# Designing a minibinder against a DUF6697 protein

The target is a DUF6697 domain-containing protein from Betaproteobacteria, and the sequence here may be just one domain of it. The site combines a β-strand, the loop after it and the end of a nearby helix.

Target sequence: MKAIDDLVIGELYTHDFICKTFGGDAKSGTYLPQSQQTILCGCFTNTMNPEAPDVVLVGGGPRIMRKAEKLAAQGGAIPIFMKQGTNQWEYMGKYEFIKLSKNPADFESKAIAADRNDVAAALFFHPI

The starting minibinder, 90 residues long: MGEAYKRLRKELKKYDPQQLDKDTVQKLVDKGEKAIVKEFGGDPNKFVAIVKKVSVNKNGILTIEIEFINKKNPKNKFLIILAIDLLKLQ

The predicted pose of the binder on its target:
């Protein structure tokens, strides 16, 4: 297995590299790649999530929400990648999951700032 | 996280993980309910904190689902899901 510990903060990785390193449904898209019951990493854009990786807005779609809830049940820390360009994913380090909030006060103003009307929750992380 | 969370986390860590069920966690939440409600964005004079689910996974992560509900308007409610690493000393 390509060791997750070999990832270098600030380095750019391709989507194919992430898929080969983590596996799971990473090839299906970004957000929270998953294998079985485990969220493997986070893959976000600042366009959809201006405050990522610290705060990640969660859409109300059932699949999107279920992955966020699975991360909350899992807890702990995950590697996070932020998109910097076409097929360019910056490794941000490991981030510890703190809470998933469905309190509108925690996400409504952030959703407006991101020009999103689909948001139903927010994930909160801290770097480790 | 604020002081109410830190106190709750400290109290939860005193228990054997196998002892942590919905009722036990609810009692701990009740002890600091107003502060917990305020910290998570509810009006402490209007909202109560109801523990909906507690689980501990094989890695020692305690997940607590807390529903905050307005006593006089129960449709006004929100859910917070917390994860606490019971094996981490700090």
């Amino acid at each position: 297995m390509k060791a997750i510990d070999d990832l270098v903060i600030g380095e750019l990785y391709t989507h194919d590299f992430i898929c080969k390193t983590f596996g799971g449904d990473a090839k299906s898209g970004t957000y929270l790649p998953q294998s079985q019951q485990t969220i493997l990493c986070g893959c976000f854009t600042n366009t959809m999530n201006p405050e990522a990786p610290d705060v990640v807005l969660v859409g109300g779609g059932p699949r999107i929400m279920r992955k966020a809830e699975k991360l909350a049940a899992q807890g702990g820390a995950i590697p996070i990648f932020m998109k910097q360009g076409t097929n360019q994913w910056e490794y941000m380090g490991k981030y510890e999951f703190i809470k998933l909030s469905k309190n509108p006060a925690d996400f409504e103003s952030k959703a407006i700032a991101a020009d999103r009307n689909d948001v139903a929750a927010a994930l909160f992380f801290h770097p480790i | 996280m604020g002081e109410a969370y830190k106190r709750l986390r400290k109290e939860l860590k005193k228990y054997d993980p196998q002892q942590l069920d919905k009722d036990t966690v609810q009692k701990l939440v009740d002890k600091g309910e107003k502060a917990i409600v305020k910290e998570f964005g509810g009006d402490p004079n209007k909202f109560v904190a109801i523990v909906k689910k507690v689980s501990v996974n094989k890695n020692g992560i305690l997940t607590i689902e807390i529903e905050f509900i307005n006593k006089k308007n129960p449709k006004n409610k929100f859910l917070i899901i917390l994860a606490i690493d019971l094996l981490k000393l700090q």

At the start, the binder's third strand pairs with the target through backbone hydrogen bonds, from L79 to target K102 and from I81 to target L100. All structures and outcomes here come from computer prediction, with nothing measured in a lab. Each mutant is built on the running best, and every substitution is in the binder.

## 1. I61V, F78I, L79F and A83F

What happens when these hydrophobic residues change together? Predicted affinity decreases sharply, and the start remains the running best.

Binder I61 originally grazes target Q74 to G76, while F78, L79 and A83 lie against target N103, K102 and F97, respectively. The mutant cannot be placed reliably. Phenylalanine may crowd position 83, but no single substitution can be blamed.

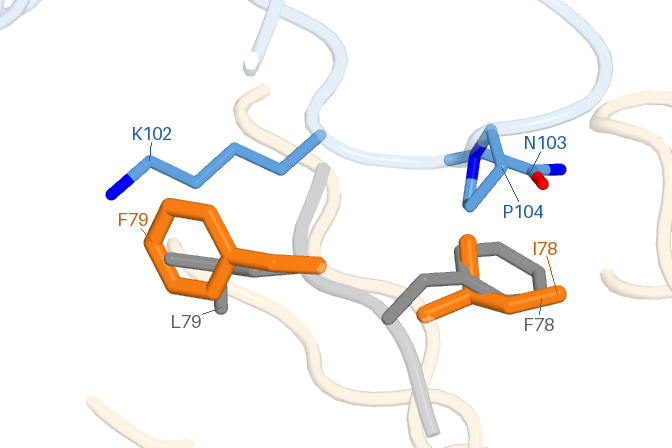
L79F and F78I are overlaid on the earlier pose, with old side chains gray, new ones orange and target K102, N103 and P104 blue. Only one of the repeated predictions is pictured each time, with dashes for its possible hydrogen bonds; some don't hold up in repeat predictions, and the text doesn't count them.

## 2. R7K, G32H, S55T and T63V

How does this mix of helix and strand substitutions fare? Predicted affinity increases, and all four are carried forward.

Only position 63 steadily touches the target. Threonine there hydrogen-bonds to the backbone of target A72 and A73; valine gives up those bonds but still rests against A73. A nonpolar group may suit that alanine surface, though the other substitutions could also contribute. The gain comes despite binder D85 now sitting near the similarly charged target E96.

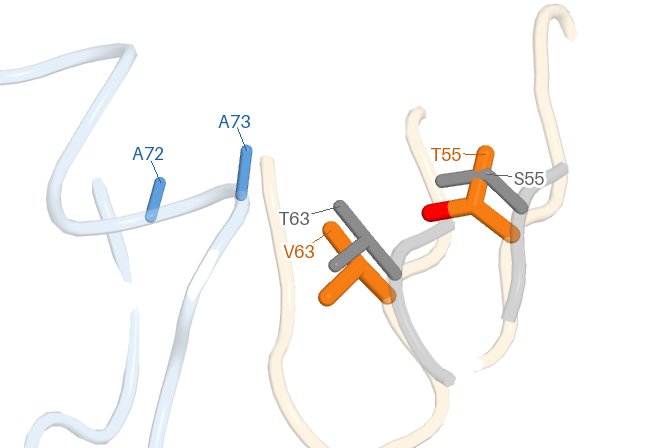
T63V and S55T are shown with target A72 and A73.

## 3. N57E and I81M

What do longer side chains at 57 and 81 do? They decrease predicted affinity and are not kept.

Binder N57 hydrogen-bonds to the backbone of target Q74, whereas glutamate only leans against A73 and Q74. M81 keeps isoleucine's contacts with target A72 and L100 and also reaches E69 and A73. The lost hydrogen bond may outweigh the extra packing.

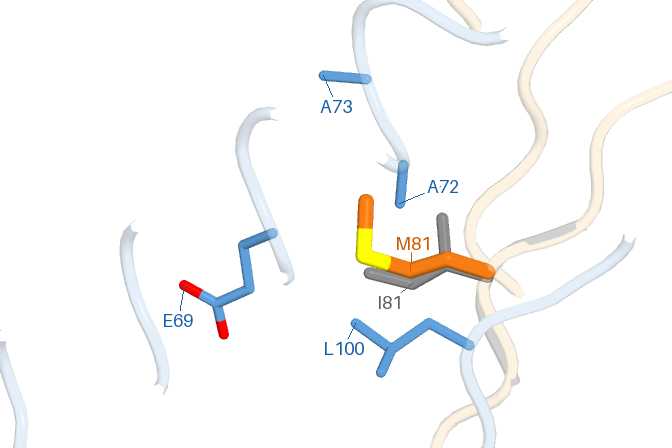
I81M is shown with target E69, A72, A73 and L100.

## 4. F40S, V63K, F78M and I81V

Suppose two rings go, a lysine arrives and I81 shrinks: what follows? A large decrease in predicted affinity.

In the running best, binder F40 makes a backbone hydrogen bond to target N103, which binder F78 also touches. V63 meets target A73, and I81 meets target A72 and L100. No dependable arrangement emerges for the mutant, plausibly because it loses nonpolar surface and puts a charge against an alanine.

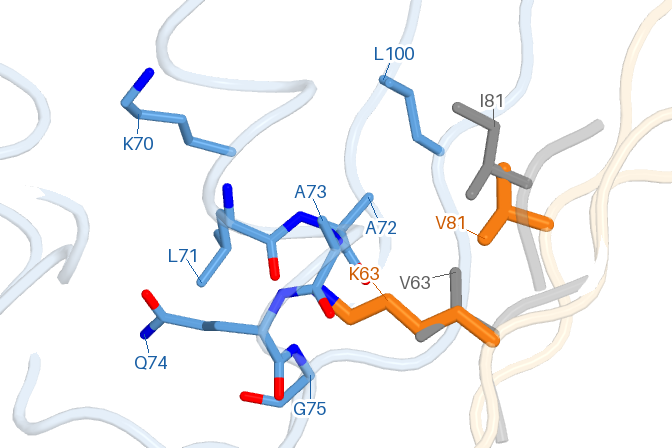
I81V and V63K are overlaid on the earlier pose, beside target K70 through G75 and L100.

## 5. I50K and L62V

What about a lysine in the first strand and a smaller residue in the second? Predicted affinity increases, making this the running best.

Neither position has a steady target contact before or after. Elsewhere, binder F40 gains packing with target K99, and binder F78 with target K102, which suggests an indirect adjustment of the fit.

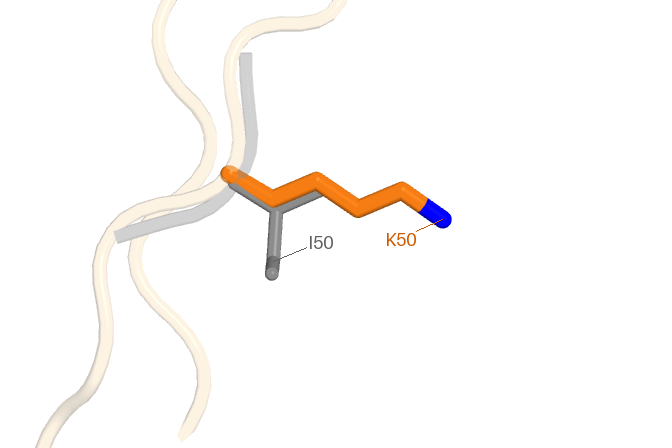
I50K is shown, with no target residue near enough to draw.

## 6. I61L, V63I, I81E and K88L

How does the design respond to two conservative swaps and two charge changes? Its predicted affinity decreases steeply.

Beforehand, binder I61 touches target G75, V63 touches target A73, and K88 forms a salt bridge with target E96. The mutant's placement is uncertain, but leucine cannot make that bridge, and glutamate at 81 is probably costly to bury against target A72 and L100.

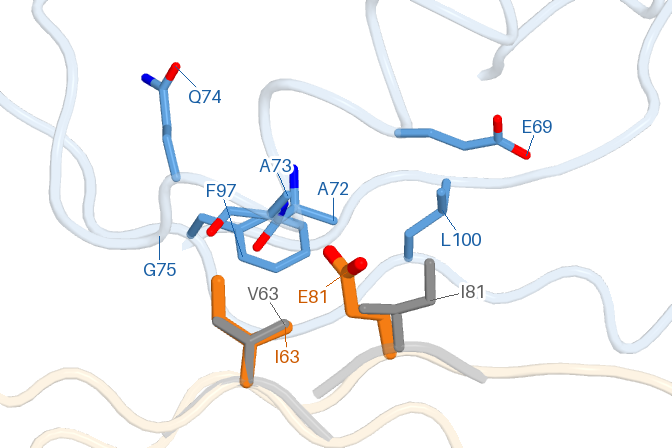
I81E and V63I are overlaid on the earlier pose, with target residues including A72, A73, F97 and L100.

## 7. F78K

Can lysine stand in for the ring at 78? No, predicted affinity decreases greatly.

Binder F78 lies across target K102, N103 and P104, and with lysine there is no trustworthy model of the complex. A flexible, charged chain probably replaces the broad ring poorly and may also repel target K102.

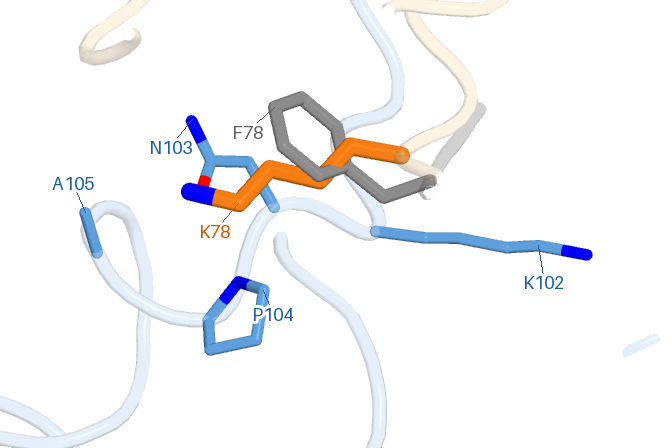
F78K is overlaid on the earlier pose, beside target K102, N103, P104 and A105.

## 8. Y5G

What comes of removing a side chain from the first helix? Predicted affinity decreases.

Binder Y5 only brushes target I98, and glycine makes no lasting contact. Binder F78 also loses its packing with target K102. Since glycine tends to destabilize helices, the substitution may loosen the structure behind the interface.

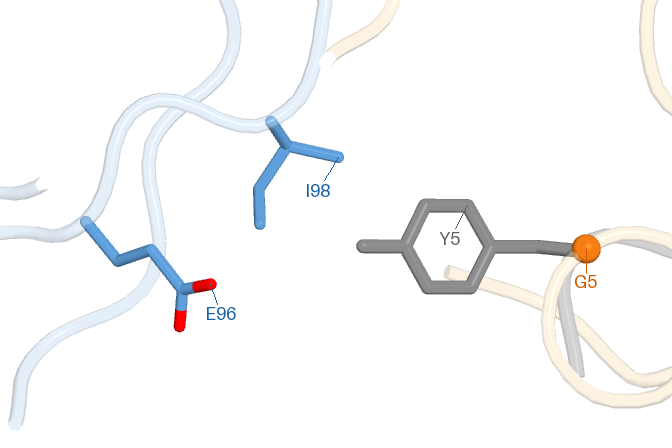
Y5G is shown with target E96 and I98.

## 9. L82D

What does an aspartate do beside a target lysine? Here it brings a large decrease in predicted affinity.

Binder L82 rests against target K99, and the mutant finds no convincing position on the target. Leucine probably uses the lysine's hydrocarbon stem as a packing surface. Aspartate offers an opposite charge, but it is short, polar and poorly suited to β-strands.

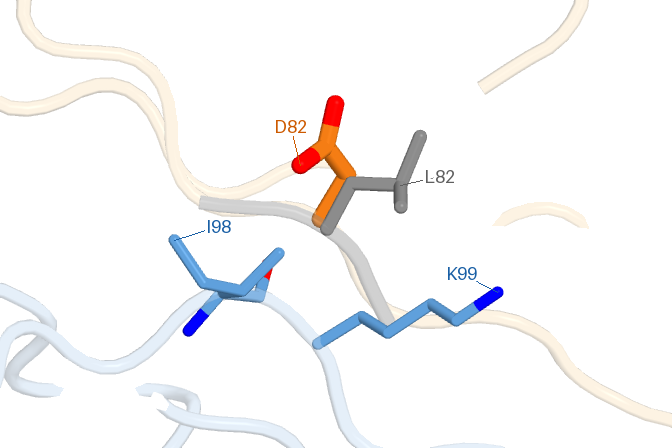
L82D is shown with target I98 and K99.

## 10. F47I

Does trading a ring for isoleucine in the first strand matter? Predicted affinity increases, and F47I joins the running best.

Neither residue holds a contact with the target, so contacts do not explain the gain. Isoleucine may simply fit the binder's own fold better.

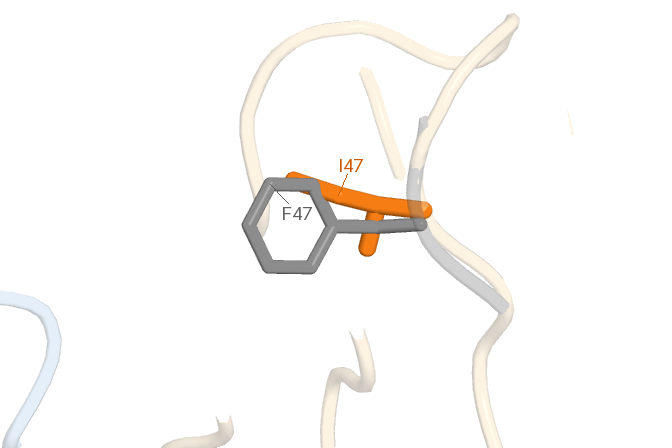
F47I is shown, with no target residue close enough to include.

## 11. D16P and K31A

What if two charged residues become proline and alanine? The result is an increase in predicted affinity, and both substitutions stay.

These positions lack steady target contacts in either design. Proline may stiffen the loop at 16 and alanine may support the second helix, but their effects cannot be separated.

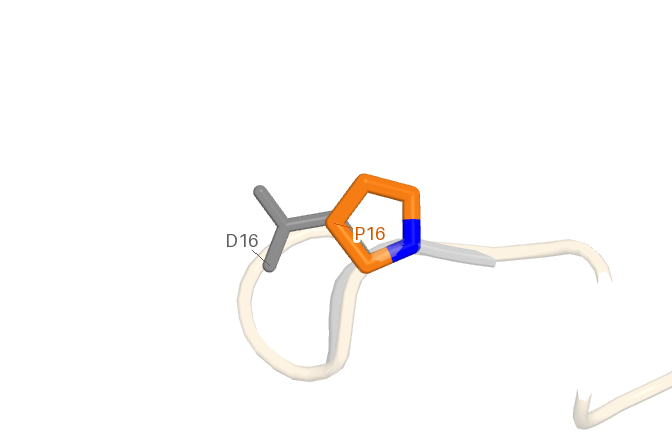
D16P is shown, with no target residue in drawing range.

## 12. Y5R, F78Y, L79A and D85E

How do these substitutions along the interface play out? Predicted affinity decreases sharply.

Binder Y5, which by now lies against target I98, gives way to an arginine that hydrogen-bonds to that residue's backbone. The ring at 78 shifts from target K102 and N103 to N103 and P104. Binder A79 keeps the backbone bond to target K102, and E85 no longer stays near target E96.

Binder A83, however, loses a backbone hydrogen bond to target I98 that the running best makes. Weaker strand pairing may outweigh any relief from charge repulsion.

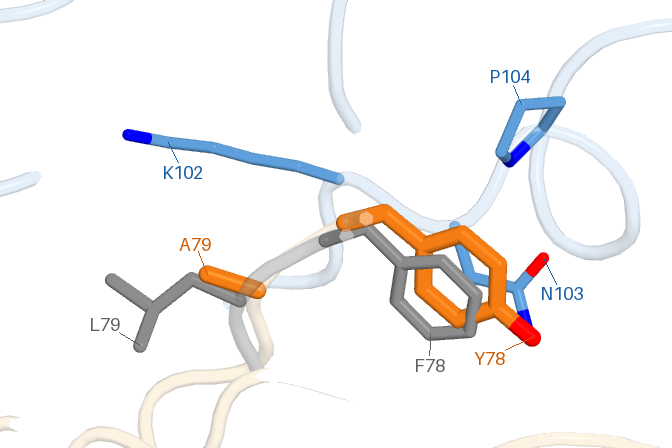
F78Y and L79A are shown with target K102, N103 and P104.

## 13. I61V and L82A

What is the effect of trimming two hydrophobic side chains? Predicted affinity decreases by a wide margin.

Binder I61 skims target G75 and G76, while valine skims only G76. At 82, leucine's packing against target K99 dwindles to light contact with I98 and K99. Binder Y5 and F78 also lose their packing with target I98 and K102, respectively. Alanine may be too small at 82, though I61V could share responsibility.

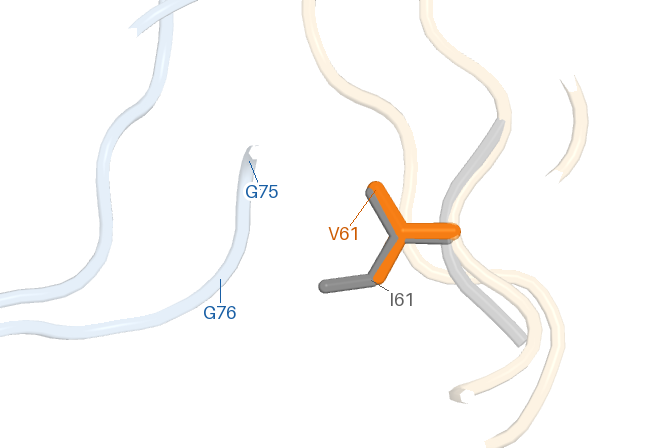
I61V is shown with target G75 and G76.

## 14. I81W and K88E

Where do a large ring and a charge reversal lead? To a decrease in predicted affinity.

W81 retains the contacts with target A72 and L100 and adds E69 and K102, while binder A83 gains packing with target I98. But E88 loses the salt bridge to target E96, and binder Y5 and V63 no longer sit against target I98 and A73. Either the missing bridge or displacement by the ring could be responsible.

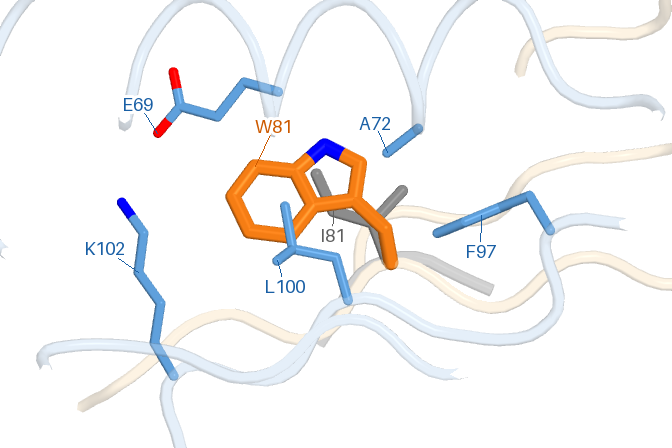
I81W is shown with target E69, A72, F97, L100 and K102.

## 15. V63M and L79Q

How do methionine at 63 and glutamine at 79 compare with the running best? They greatly decrease predicted affinity.

Methionine trades valine's contact with target A73 for A72, G75 and F97, and Q79 preserves the backbone bond to target K102. Binder Y5 and I80 lose their packing with target I98 and K99. The longer side chain at 63 may shift the binder, although its effect is not isolated.

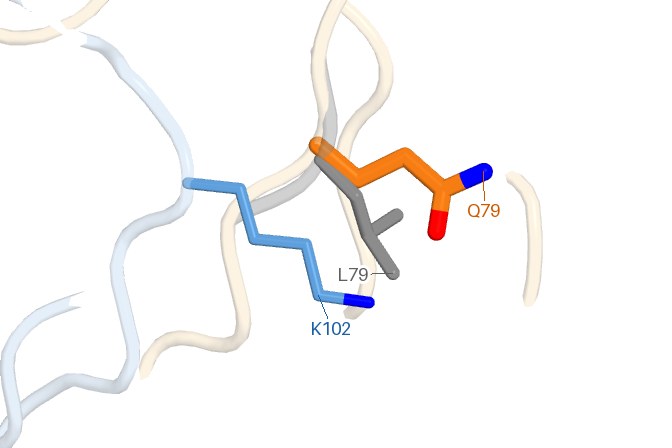
L79Q is shown with target K102.

## 16. L82I and K88E

What happens when a leucine isomer accompanies the charge reversal? Predicted affinity decreases.

Isoleucine still meets target K99, but the salt bridge to target E96 disappears, as does the packing of binder Y5 against target I98. Both K88E mutants lose ground, which suggests that the bridge helps, though each carries another substitution.

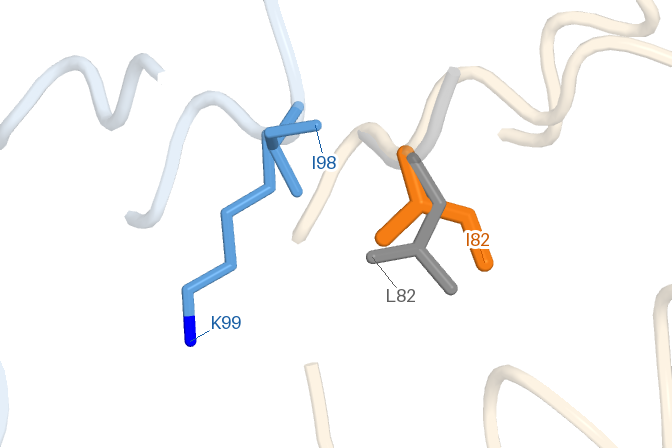
L82I is shown with target I98 and K99.

## 17. F78Q and I81F

What if position 78 gives up a ring and 81 gains one? The decrease in predicted affinity is large.

Binder F78 normally covers target K102 and N103, while I81 fits against target A72 and L100. The mutant has no reliable binding geometry to inspect. Glutamine probably lacks the nonpolar surface needed at 78, and phenylalanine may crowd 81.

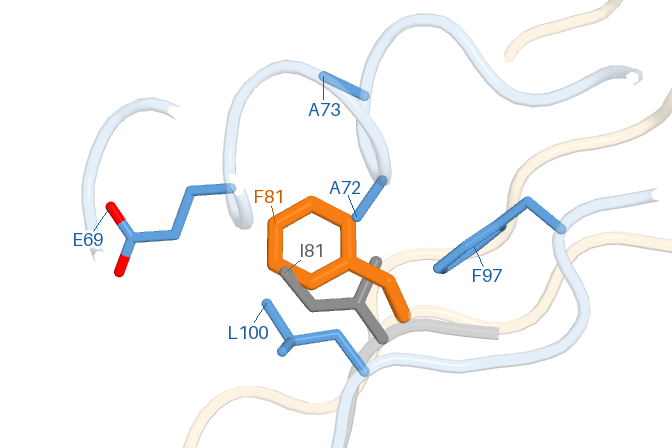
I81F is shown with target E69, A72, A73, F97 and L100.

## 18. A83M

What does a longer side chain at 83 do on its own? Predicted affinity decreases steeply.

Binder A83 touches target F97 and hydrogen-bonds to the backbone of target I98. Methionine keeps both interactions and adds packing with target E96 and I98, yet binder Y5 and V63 lose theirs with target I98 and A73. The added bulk seems to disturb the surrounding fit, consistent with the earlier mutant containing A83F.

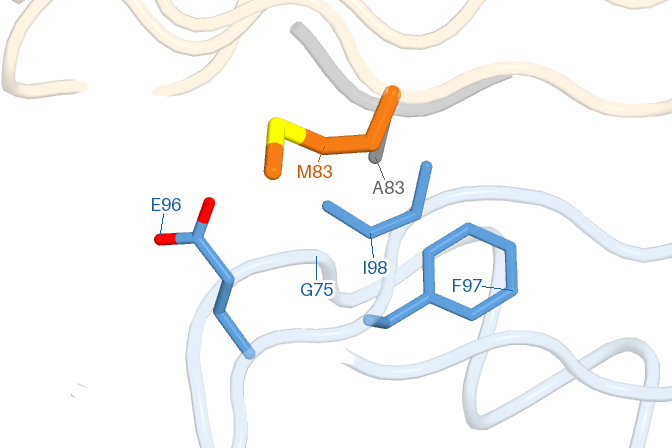
A83M is shown with target G75, E96, F97 and I98.

## The final design

Mutant 11 is the best overall, with predicted affinity far above that of the start and a confidently modelled interface. It carries R7K, D16P, K31A, G32H, F47I, I50K, S55T, L62V and T63V.

Final sequence: MGEAYKKLRKELKKYPPQQLDKDTVQKLVDAHEKAIVKEFGGDPNKIVAKVKKVTVNKNGIVVIEIEFINKKNPKNKFLIILAIDLLKLQ

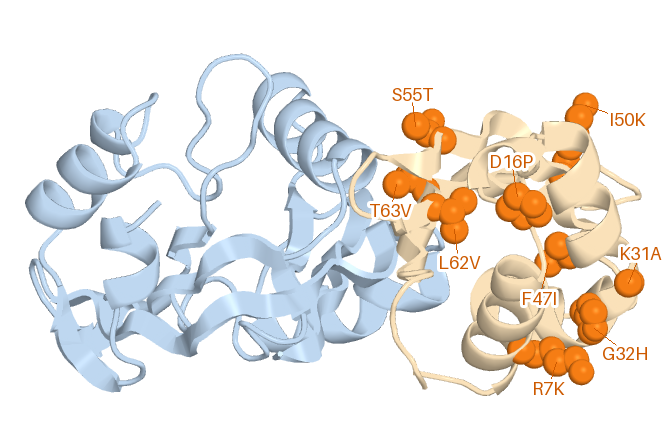
The final complex has the target in pale blue, the binder in pale orange and side chains that differ from the start as orange spheres.

## What this target wants from a binder

The predictions favor a binder strand whose backbone pairs at 79, 81 and 83 with target K102, L100 and I98. Single substitutions give the clearest support for phenylalanine at 78 against target K102 and N103, leucine at 82 against target K99, a small alanine at 83 beside target F97, and tyrosine at 5 near target I98.

Combined substitutions point more tentatively to isoleucine at 81 against target A72 and L100, a compact valine at 63 against target A73, asparagine at 57 for the backbone of target Q74, and lysine at 88 opposite target E96.

The predictions disfavor lysine at 78, aspartate at 82, glycine at 5 and bulk at 83, and probably extra bulk or charge at 63 and 81. Larger side chains often add local contacts while costing others. Of the retained substitutions, only T63V steadily touches the target, so the favored approach is to preserve the pairing strand and refine the fold around it.